User: The target is a DUF1828 domain-containing protein from Carnobacteriaceae.

Target sequence: MAQRNSLDNKVKNTTKYSYIVDCIDKQVHLLVDARDVFYNADDEIDCPLDVVLRKNNYTLQDLMNWDAREIRFIQIIDGNETILNSFSLDVNL

Starting antibody Fv: VH: QITLKESGPTLVKPTQTLTLTCTFSGFSFKNPGIRISWIRQPPGKALEWLASIYANNQKIYNPSLKSRLTVTKDTSKNQVVLTMTNMDPVDTATYYCARFDLRNLDYWGQGTLVTVSS VL: DIQMTQSPSSLSTSVGDRVTITCRASQDISKFLAWYQQKPGKAPKLLIYDASTLQSGVASRFSGSGSGTDFTFTISSLQPEDVATYFCQQYYSPFTTFGQGTKLEIK

Predicted starting complex, target first:
Amino acid sequence: MAQRNSLDNKVKNTTKYSYIVDCIDKQVHLLVDARDVFYNADDEIDCPLDVVLRKNNYTLQDLMNWDAREIRFIQIIDGNETILNSFSLDVNL
Amino acid sequence: QITLKESGPTLVKPTQTLTLTCTFSGFSFKNPGIRISWIRQPPGKALEWLASIYANNQKIYNPSLKSRLTVTKDTSKNQVVLTMTNMDPVDTATYYCARFDLRNLDYWGQGTLVTVSS
Amino acid sequence: DIQMTQSPSSLSTSVGDRVTITCRASQDISKFLAWYQQKPGKAPKLLIYDASTLQSGVASRFSGSGSGTDFTFTISSLQPEDVATYFCQQYYSPFTTFGQGTKLEIK
């Protein structure tokens, strides 16, 4: 049944990705280029943080200067966030 | 001072599996923006990136070789291990491990030549 | 897959000459290109990153320029110790790739 009148075409699901860096007193939101999102060796949705930092013009020193504590890779579908991965930073950094 | 060193067999027979170890020191492999990469170079030919592994254990493989590659790490030993299956004479190359930094692609091991021959 | 094409594949010139090597990317890679020097039997050495930024400790006769798809590496006055193979690398993509290299010799 090829329905030409399928559904509500006014709003389509949009999938976006972001990295969020949680610091002691702020959050830093990093833009993720969708072209850098892929299925990794373990068949998980992934985007390498070093590429994200580079394309946002940040360095590893910026993470330390922000006193970054946690970094989260987020999938956003129609405004709903799902954490795909997180990484806790250690004082031994 | 940051160092990386490759170790493993220098001669492998066709069809065998190659296992190489990268032992590193002088930096903490906990920073999520750092990856350790394997790159090879056949004699007289171009460099070819094989695989990378991150501190959070995420892994990226060269798509053309994905079915033959496995990369793992042992943080307690400061080691990263590359496994490449079904070796062929065309895989004869110098194999390097290197640290990739956001702004400084700056530390390479000395390399180890692996010859694949009967 | 982003392909990097270098030109020329080899070059023979005299001490004191200006050397120019080019690298072309198959798509826009912004400024995310590095240049390496590799001497026989040695690991590559980073000379330039982000297209034009000289790595610490690298001689000022080495320089780079370009963005997008077309990049140039220059040695302003060739020295005997500059005999090596030079290659570019893009790191715009998670899947990094290298140029095929340019072998530089002295006449």

Reply: All structures and binding outcomes here are computed predictions, with no measurement behind them.

User: Number each chain sequentially, with H: for heavy, L: for light and no prefix for the target. What does L:P94→I do in CDR-L3?

Reply: Predicted affinity decreases sharply. Isoleucine lies against D36, F38, P48 and V51, just as proline does. Next door, L:F95 loses its contact with F38, while H:Q58 gains a hydrogen bond to the backbone of C47. These changes hardly explain so large a drop, but proline's rigid ring may hold the loop in a shape that suits this patch.

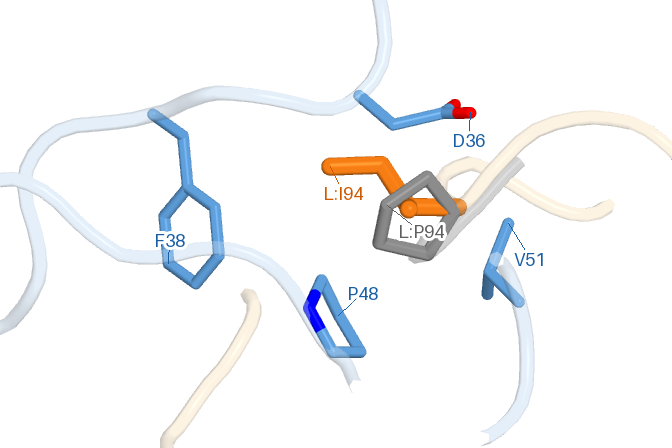
L:P94→I, with the old side chain in gray, the new one in orange, and target residues D36, F38, P48 and V51 in blue. Each close-up shows one of several predicted models, with close polar atoms joined by dashes; some don't hold up in repeat predictions, and the text doesn't count them.

User: What about H:R103→L in CDR-H3?

Reply: The predicted effect is neutral, so the starting design remains the current lead. Arginine only grazes R54, Y58 and T59, and leucine makes no lasting contact. A salt bridge appears between H:K66 and D43, with no net benefit.

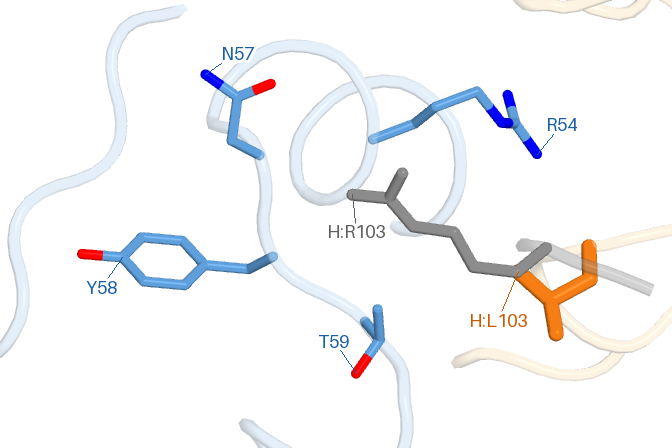
H:R103→L beside target residues R54, N57, Y58 and T59.

User: How does H:P32→I fare in CDR-H1?

Reply: Predicted affinity stays about level. Both side chains rest on the hydrophobic patch of L49, F87 and L89, although H:L102 loses contact with T59 after the swap. Either nonpolar residue seems able to cover this patch.

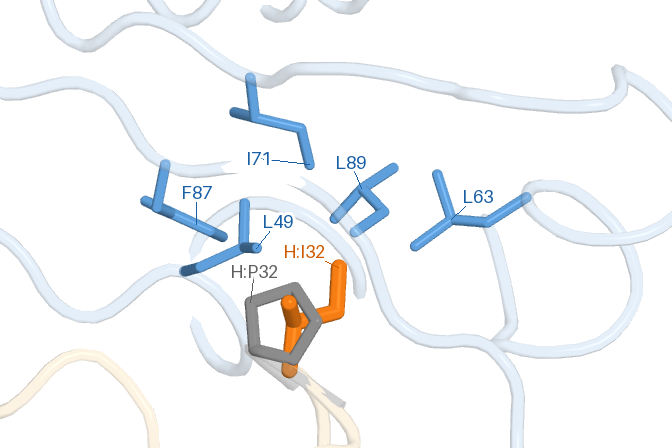
H:P32→I with target residues including L49, F87 and L89.

User: And H:I60→Y in CDR-H2?

Reply: This step has a negative predicted effect. Isoleucine touches F38 and P48, whereas tyrosine keeps P48 but trades F38 for N40. Contacts form elsewhere, including a hydrogen bond from H:Q58 to Y19, but L:Y92 loses its hydrogen bond to R35 and L:P94 comes away from D36 and V51. The larger ring may shift the fit at the light chain's expense.

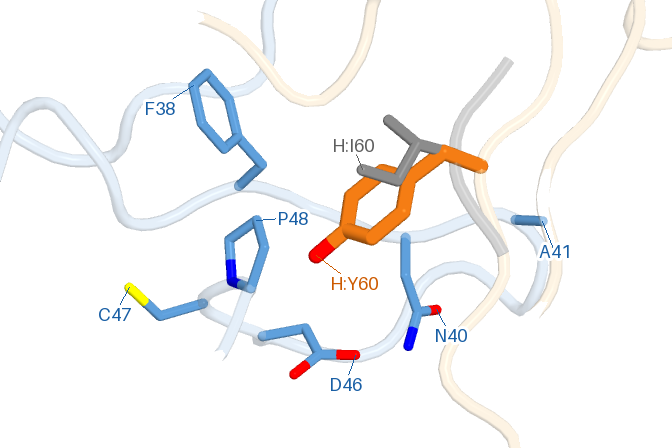
H:I60→Y near target residues F38, N40 and P48.

User: What happens with H:F100→W in CDR-H3?

Reply: There is little change in predicted affinity. Phenylalanine sits against R54, while tryptophan only skims D50 and R54, and H:N31 loses touch with the target's L60. The bigger ring appears to find no extra surface to cover.

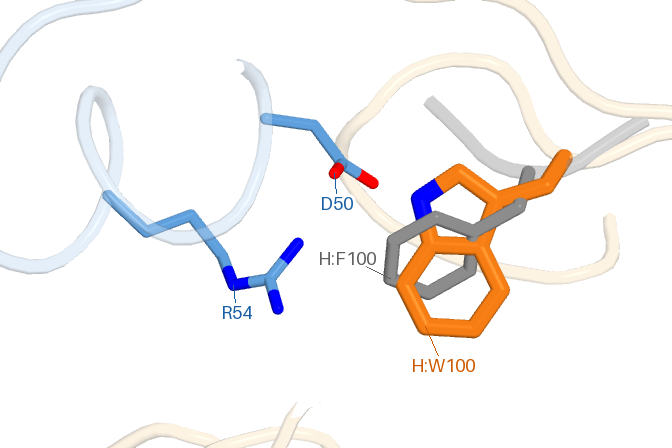
H:F100→W with target residues D50 and R54.

User: What does H:N56→R do in CDR-H2?

Reply: Its predicted effect is neutral. Asparagine and arginine both lean on F87. Arginine can interact favorably with an aromatic ring, but here it brings no evident advantage and forms no salt bridge.

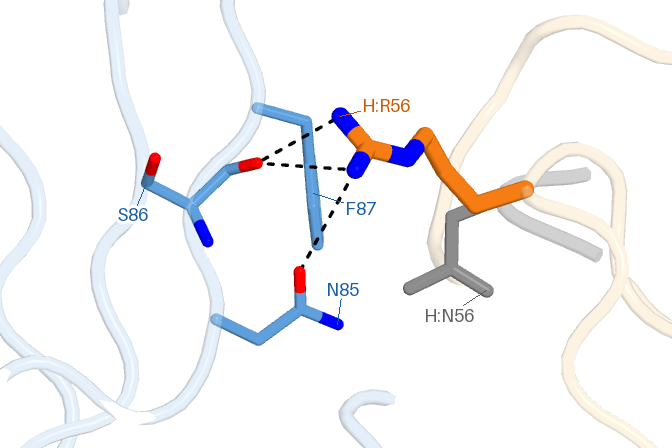
H:N56→R alongside target residues N85, S86 and F87.

User: In the same loop, what about H:Y54→D?

Reply: Predicted affinity is essentially unchanged. Tyrosine contacts P48 and D50 and hydrogen-bonds to D50, whereas aspartate has no stable partner on the target. Meanwhile, H:R35 is no longer close to the similarly charged R54. Reduced repulsion might offset the lost contacts, or the tyrosine may contribute less than its contacts suggest.

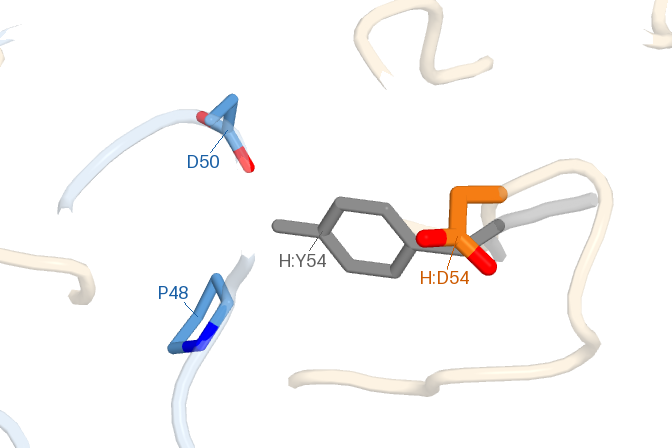
H:Y54→D with target residues P48 and D50.

User: How does H:K59→I turn out, also in CDR-H2?

Reply: Predicted affinity decreases. Lysine only brushes N40 and A41, while isoleucine settles against A41 and H:K66 gains a salt bridge with D43. The contacts do not explain the decline.

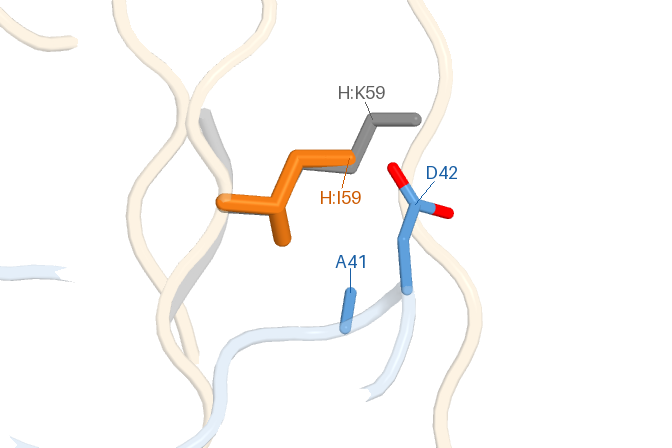
H:K59→I next to target residues A41 and D42.

User: Suppose H:L102→K in CDR-H3 comes together with L:F32→D in CDR-L1.

Reply: The predicted effect is strongly negative. H:L102 spans D50, L53, T59 and L60 on the target, and lysine retains only L60. On the light chain, aspartate keeps phenylalanine's contact with R54 and adds a salt bridge to it. L:Y92 also gains a backbone hydrogen bond with R54. Putting a charge on a partly hydrophobic surface could be costly, as could removing the aromatic ring beside R54, but this step cannot separate the two.

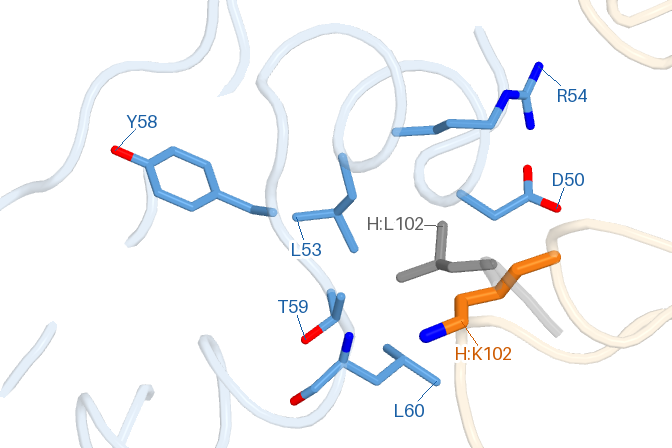
H:L102→K among target residues D50, L53, R54, T59 and L60.

User: What about H:D101→L in CDR-H3 with L:Y91→W in CDR-L3?

Reply: With this pair, predicted affinity decreases. H:D101 has no consistent target contact, and its replacement only just reaches the target's L60. Tryptophan preserves the backbone hydrogen bond with R54 but loses tyrosine's packing against that residue, and H:L102 separates from L53. Looser packing along this helix is a plausible cause, though neither swap can be blamed individually.

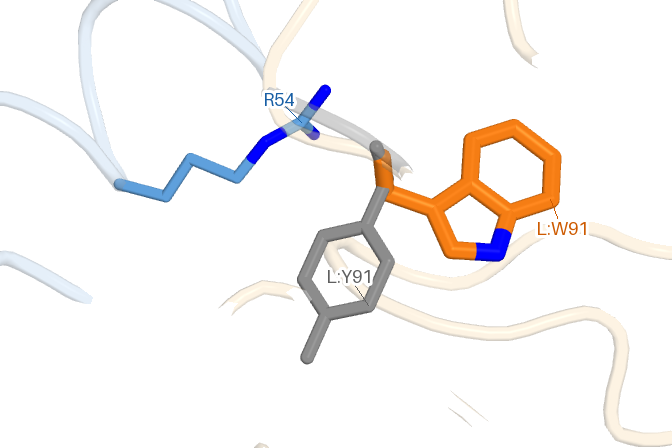
L:Y91→W beside target residue R54.

User: And H:I60→L combined with L:F32→A?

Reply: The predicted effect is negative. Leucine keeps isoleucine's contacts with F38 and P48, while alanine scarcely reaches R54, where the phenylalanine ring sits in the current lead. A new backbone hydrogen bond between L:Y92 and R54, and the separation of H:R35 from R54, do not compensate. The missing ring is a possible cause, but leucine's different branching could matter too.

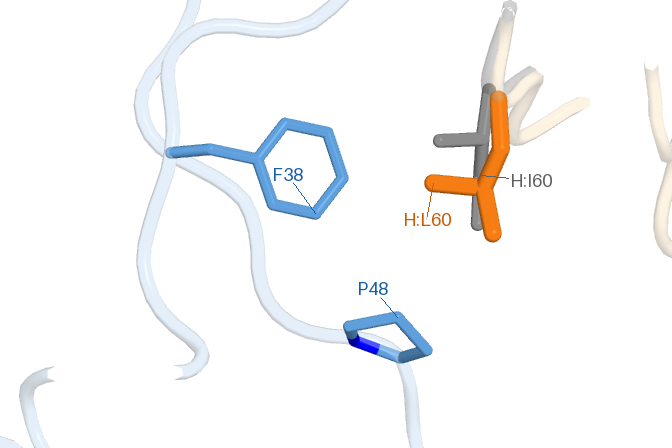
H:I60→L with target residues F38 and P48.

User: What does L:Y92→L do by itself in CDR-L3?

Reply: Predicted affinity decreases by a large margin. Leucine still lies against K55, but it lacks tyrosine's hydroxyl, and the hydrogen bond to the target's R35 disappears. L:P94 also loses D36. This suggests that hydrophobic contact is insufficient here, and that tyrosine's reach and polar tip help seat the loop.

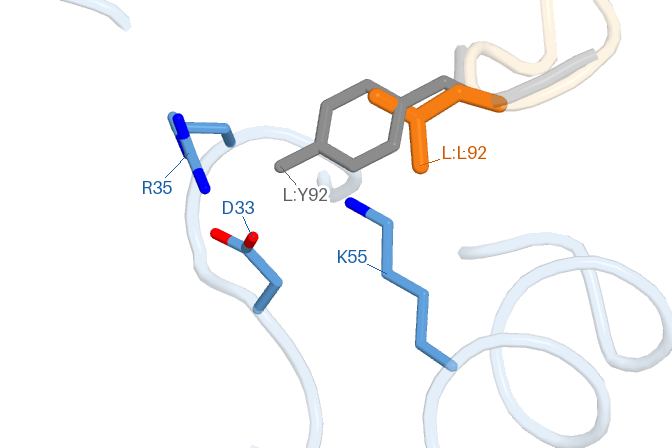
L:Y92→L near target residues D33, R35 and K55.

User: How does H:R103→T compare with the current lead?

Reply: Predicted affinity holds roughly steady, and the starting design stays in place. Arginine's faint contacts with R54, Y58 and T59 go, and threonine establishes none of its own. Together with the leucine result, this suggests that the arginine contributes little.

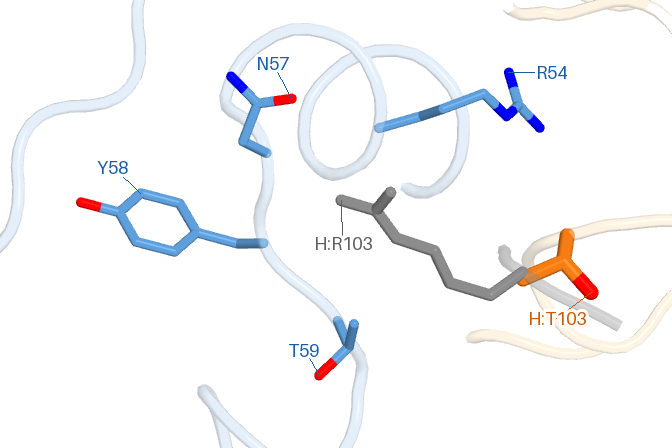
H:R103→T beside target residues R54, N57, Y58 and T59.

User: What follows from pairing H:I60→V with H:R103→A?

Reply: Predicted affinity increases, and both swaps enter the current lead. Valine keeps the contacts with F38 and P48 using a smaller side chain that, like isoleucine, branches close to the backbone. Alanine retains only a glancing contact with R54. Nearby in CDR-H2, H:Q58 gains hydrogen bonds to Y19 and the backbone of C47.

Valine may let that loop settle more comfortably, but neither swap is tested alone, so the credit belongs to the pair. Each of those hydrogen bonds also appears in an earlier step with a negative predicted effect, so neither guarantees a gain.

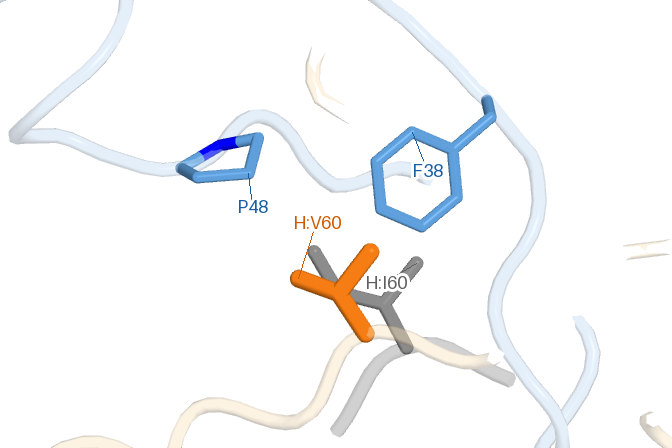
H:I60→V with target residues F38 and P48.

User: On that background, what does H:G33→L do in CDR-H1?

Reply: The predicted effect is positive, and this swap joins the other two in the current lead. Glycine, with no side chain, makes only marginal contact with D50 and L60. Leucine reaches across L49, D50, L53 and L60 on the target's helices, and L:Y92 gains a backbone hydrogen bond with K55. In exchange, H:P32 gives up L49, H:N56 gives up F87 and H:V60 gives up P48. Covering the cluster of target leucines probably outweighs these losses by shielding nonpolar surface from water.

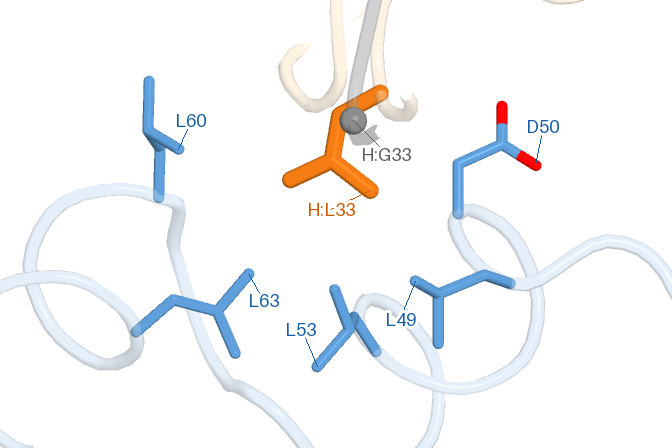
H:G33→L among target residues L49, D50, L53, L60 and L63.

User: What about H:Q58→K in CDR-H2?

Reply: Predicted affinity hardly moves, so the current lead keeps glutamine. Its hydrogen bonds to Y19, D46 and the backbone of C47 give way to a salt bridge from lysine to E44. H:Y61 picks up A41, while H:K30 loses the target's L93 and L:Y92 loses its backbone hydrogen bond with K55. One polar arrangement seems to stand in for the other.

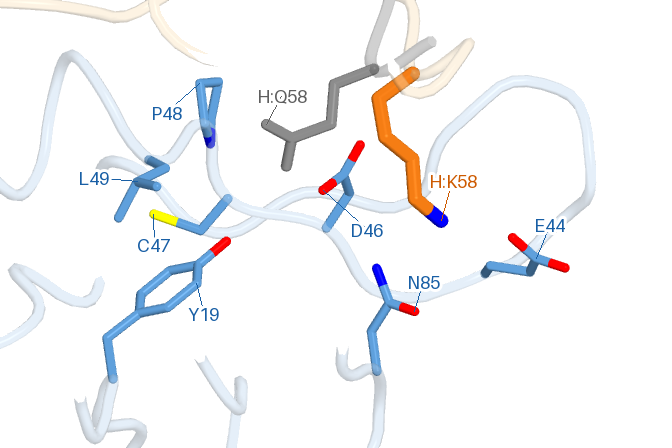
H:Q58→K with target residues including Y19, E44, D46 and C47.

User: And H:Q58→T together with H:L102→M?

Reply: The combination has a negative predicted effect and is not kept. The shorter threonine touches D46 but makes none of glutamine's hydrogen bonds. Methionine stays against R54, yet lacks leucine's contacts with D50, L53 and T59 and its backbone hydrogen bond with R54. H:K30 and L:Y92 suffer the same losses as in the previous step. Either swap, or both, could account for the decline.

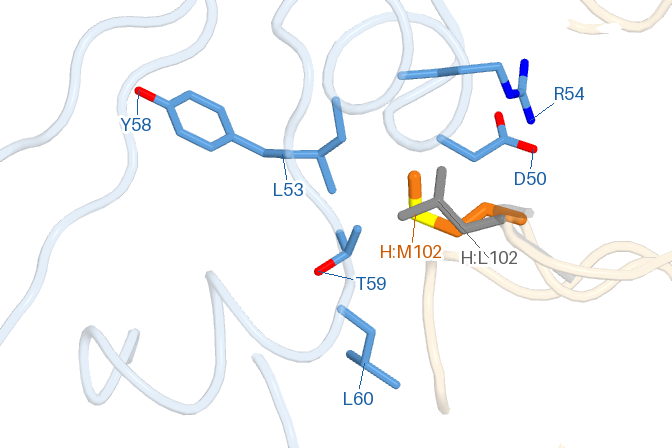
H:L102→M near target residues D50, L53, R54 and T59.

User: Which design comes out best overall?

Reply: It is the one carrying H:G33→L, H:I60→V and H:R103→A, with the light chain unchanged. Predicted affinity increases greatly over the start, and the interface is modelled with confidence.

Final sequence: VH: QITLKESGPTLVKPTQTLTLTCTFSGFSFKNPLIRISWIRQPPGKALEWLASIYANNQKVYNPSLKSRLTVTKDTSKNQVVLTMTNMDPVDTATYYCARFDLANLDYWGQGTLVTVSS VL: DIQMTQSPSSLSTSVGDRVTITCRASQDISKFLAWYQQKPGKAPKLLIYDASTLQSGVASRFSGSGSGTDFTFTISSLQPEDVATYFCQQYYSPFTTFGQGTKLEIK

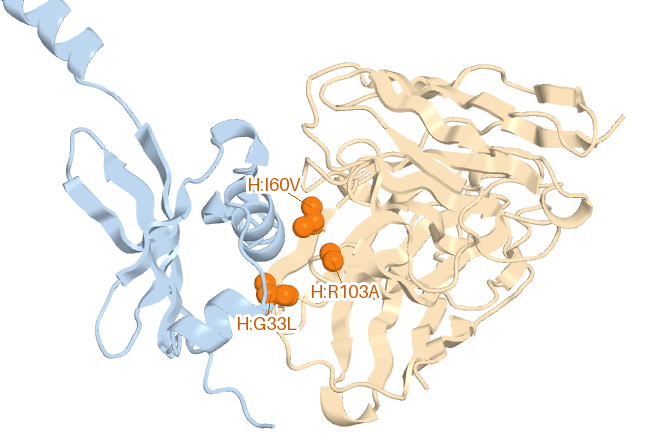
The final complex, with the target in pale blue, the binder in pale orange, and side chains that differ from the start as orange spheres.

User: What does this target want from a binder?

Reply: The predictions favor nonpolar coverage of the helical surface around the target's L49, L53 and L60. Leucine at H:33 is the clearest case, since its benefit appears in a single swap. H:L102 covers adjoining surface, and designs replacing it with lysine or methionine fare worse, although each carries another swap.

Around F38 and P48, they favor compact side chains: proline at L:94 and a small branched residue at H:60, where valine does best in company with alanine at H:103. Tyrosine is preferred at L:92, where it hydrogen-bonds to the target's R35 and rests against K55. The best design also keeps the rings of L:F32 and L:Y91 against R54, though the evidence for them comes from paired swaps. H:58 accepts glutamine or lysine, both long and polar. H:R35 forms a salt bridge with D50, but its importance is untested.

The predictions argue against isoleucine at L:94, leucine at L:92, tyrosine at H:60 and isoleucine at H:59. They are largely indifferent to the single swaps tried at H:32, H:54, H:56, H:100 and H:103. No step that adds a salt bridge increases predicted affinity, so they favor filling open hydrophobic surface while preserving the light chain's contacts.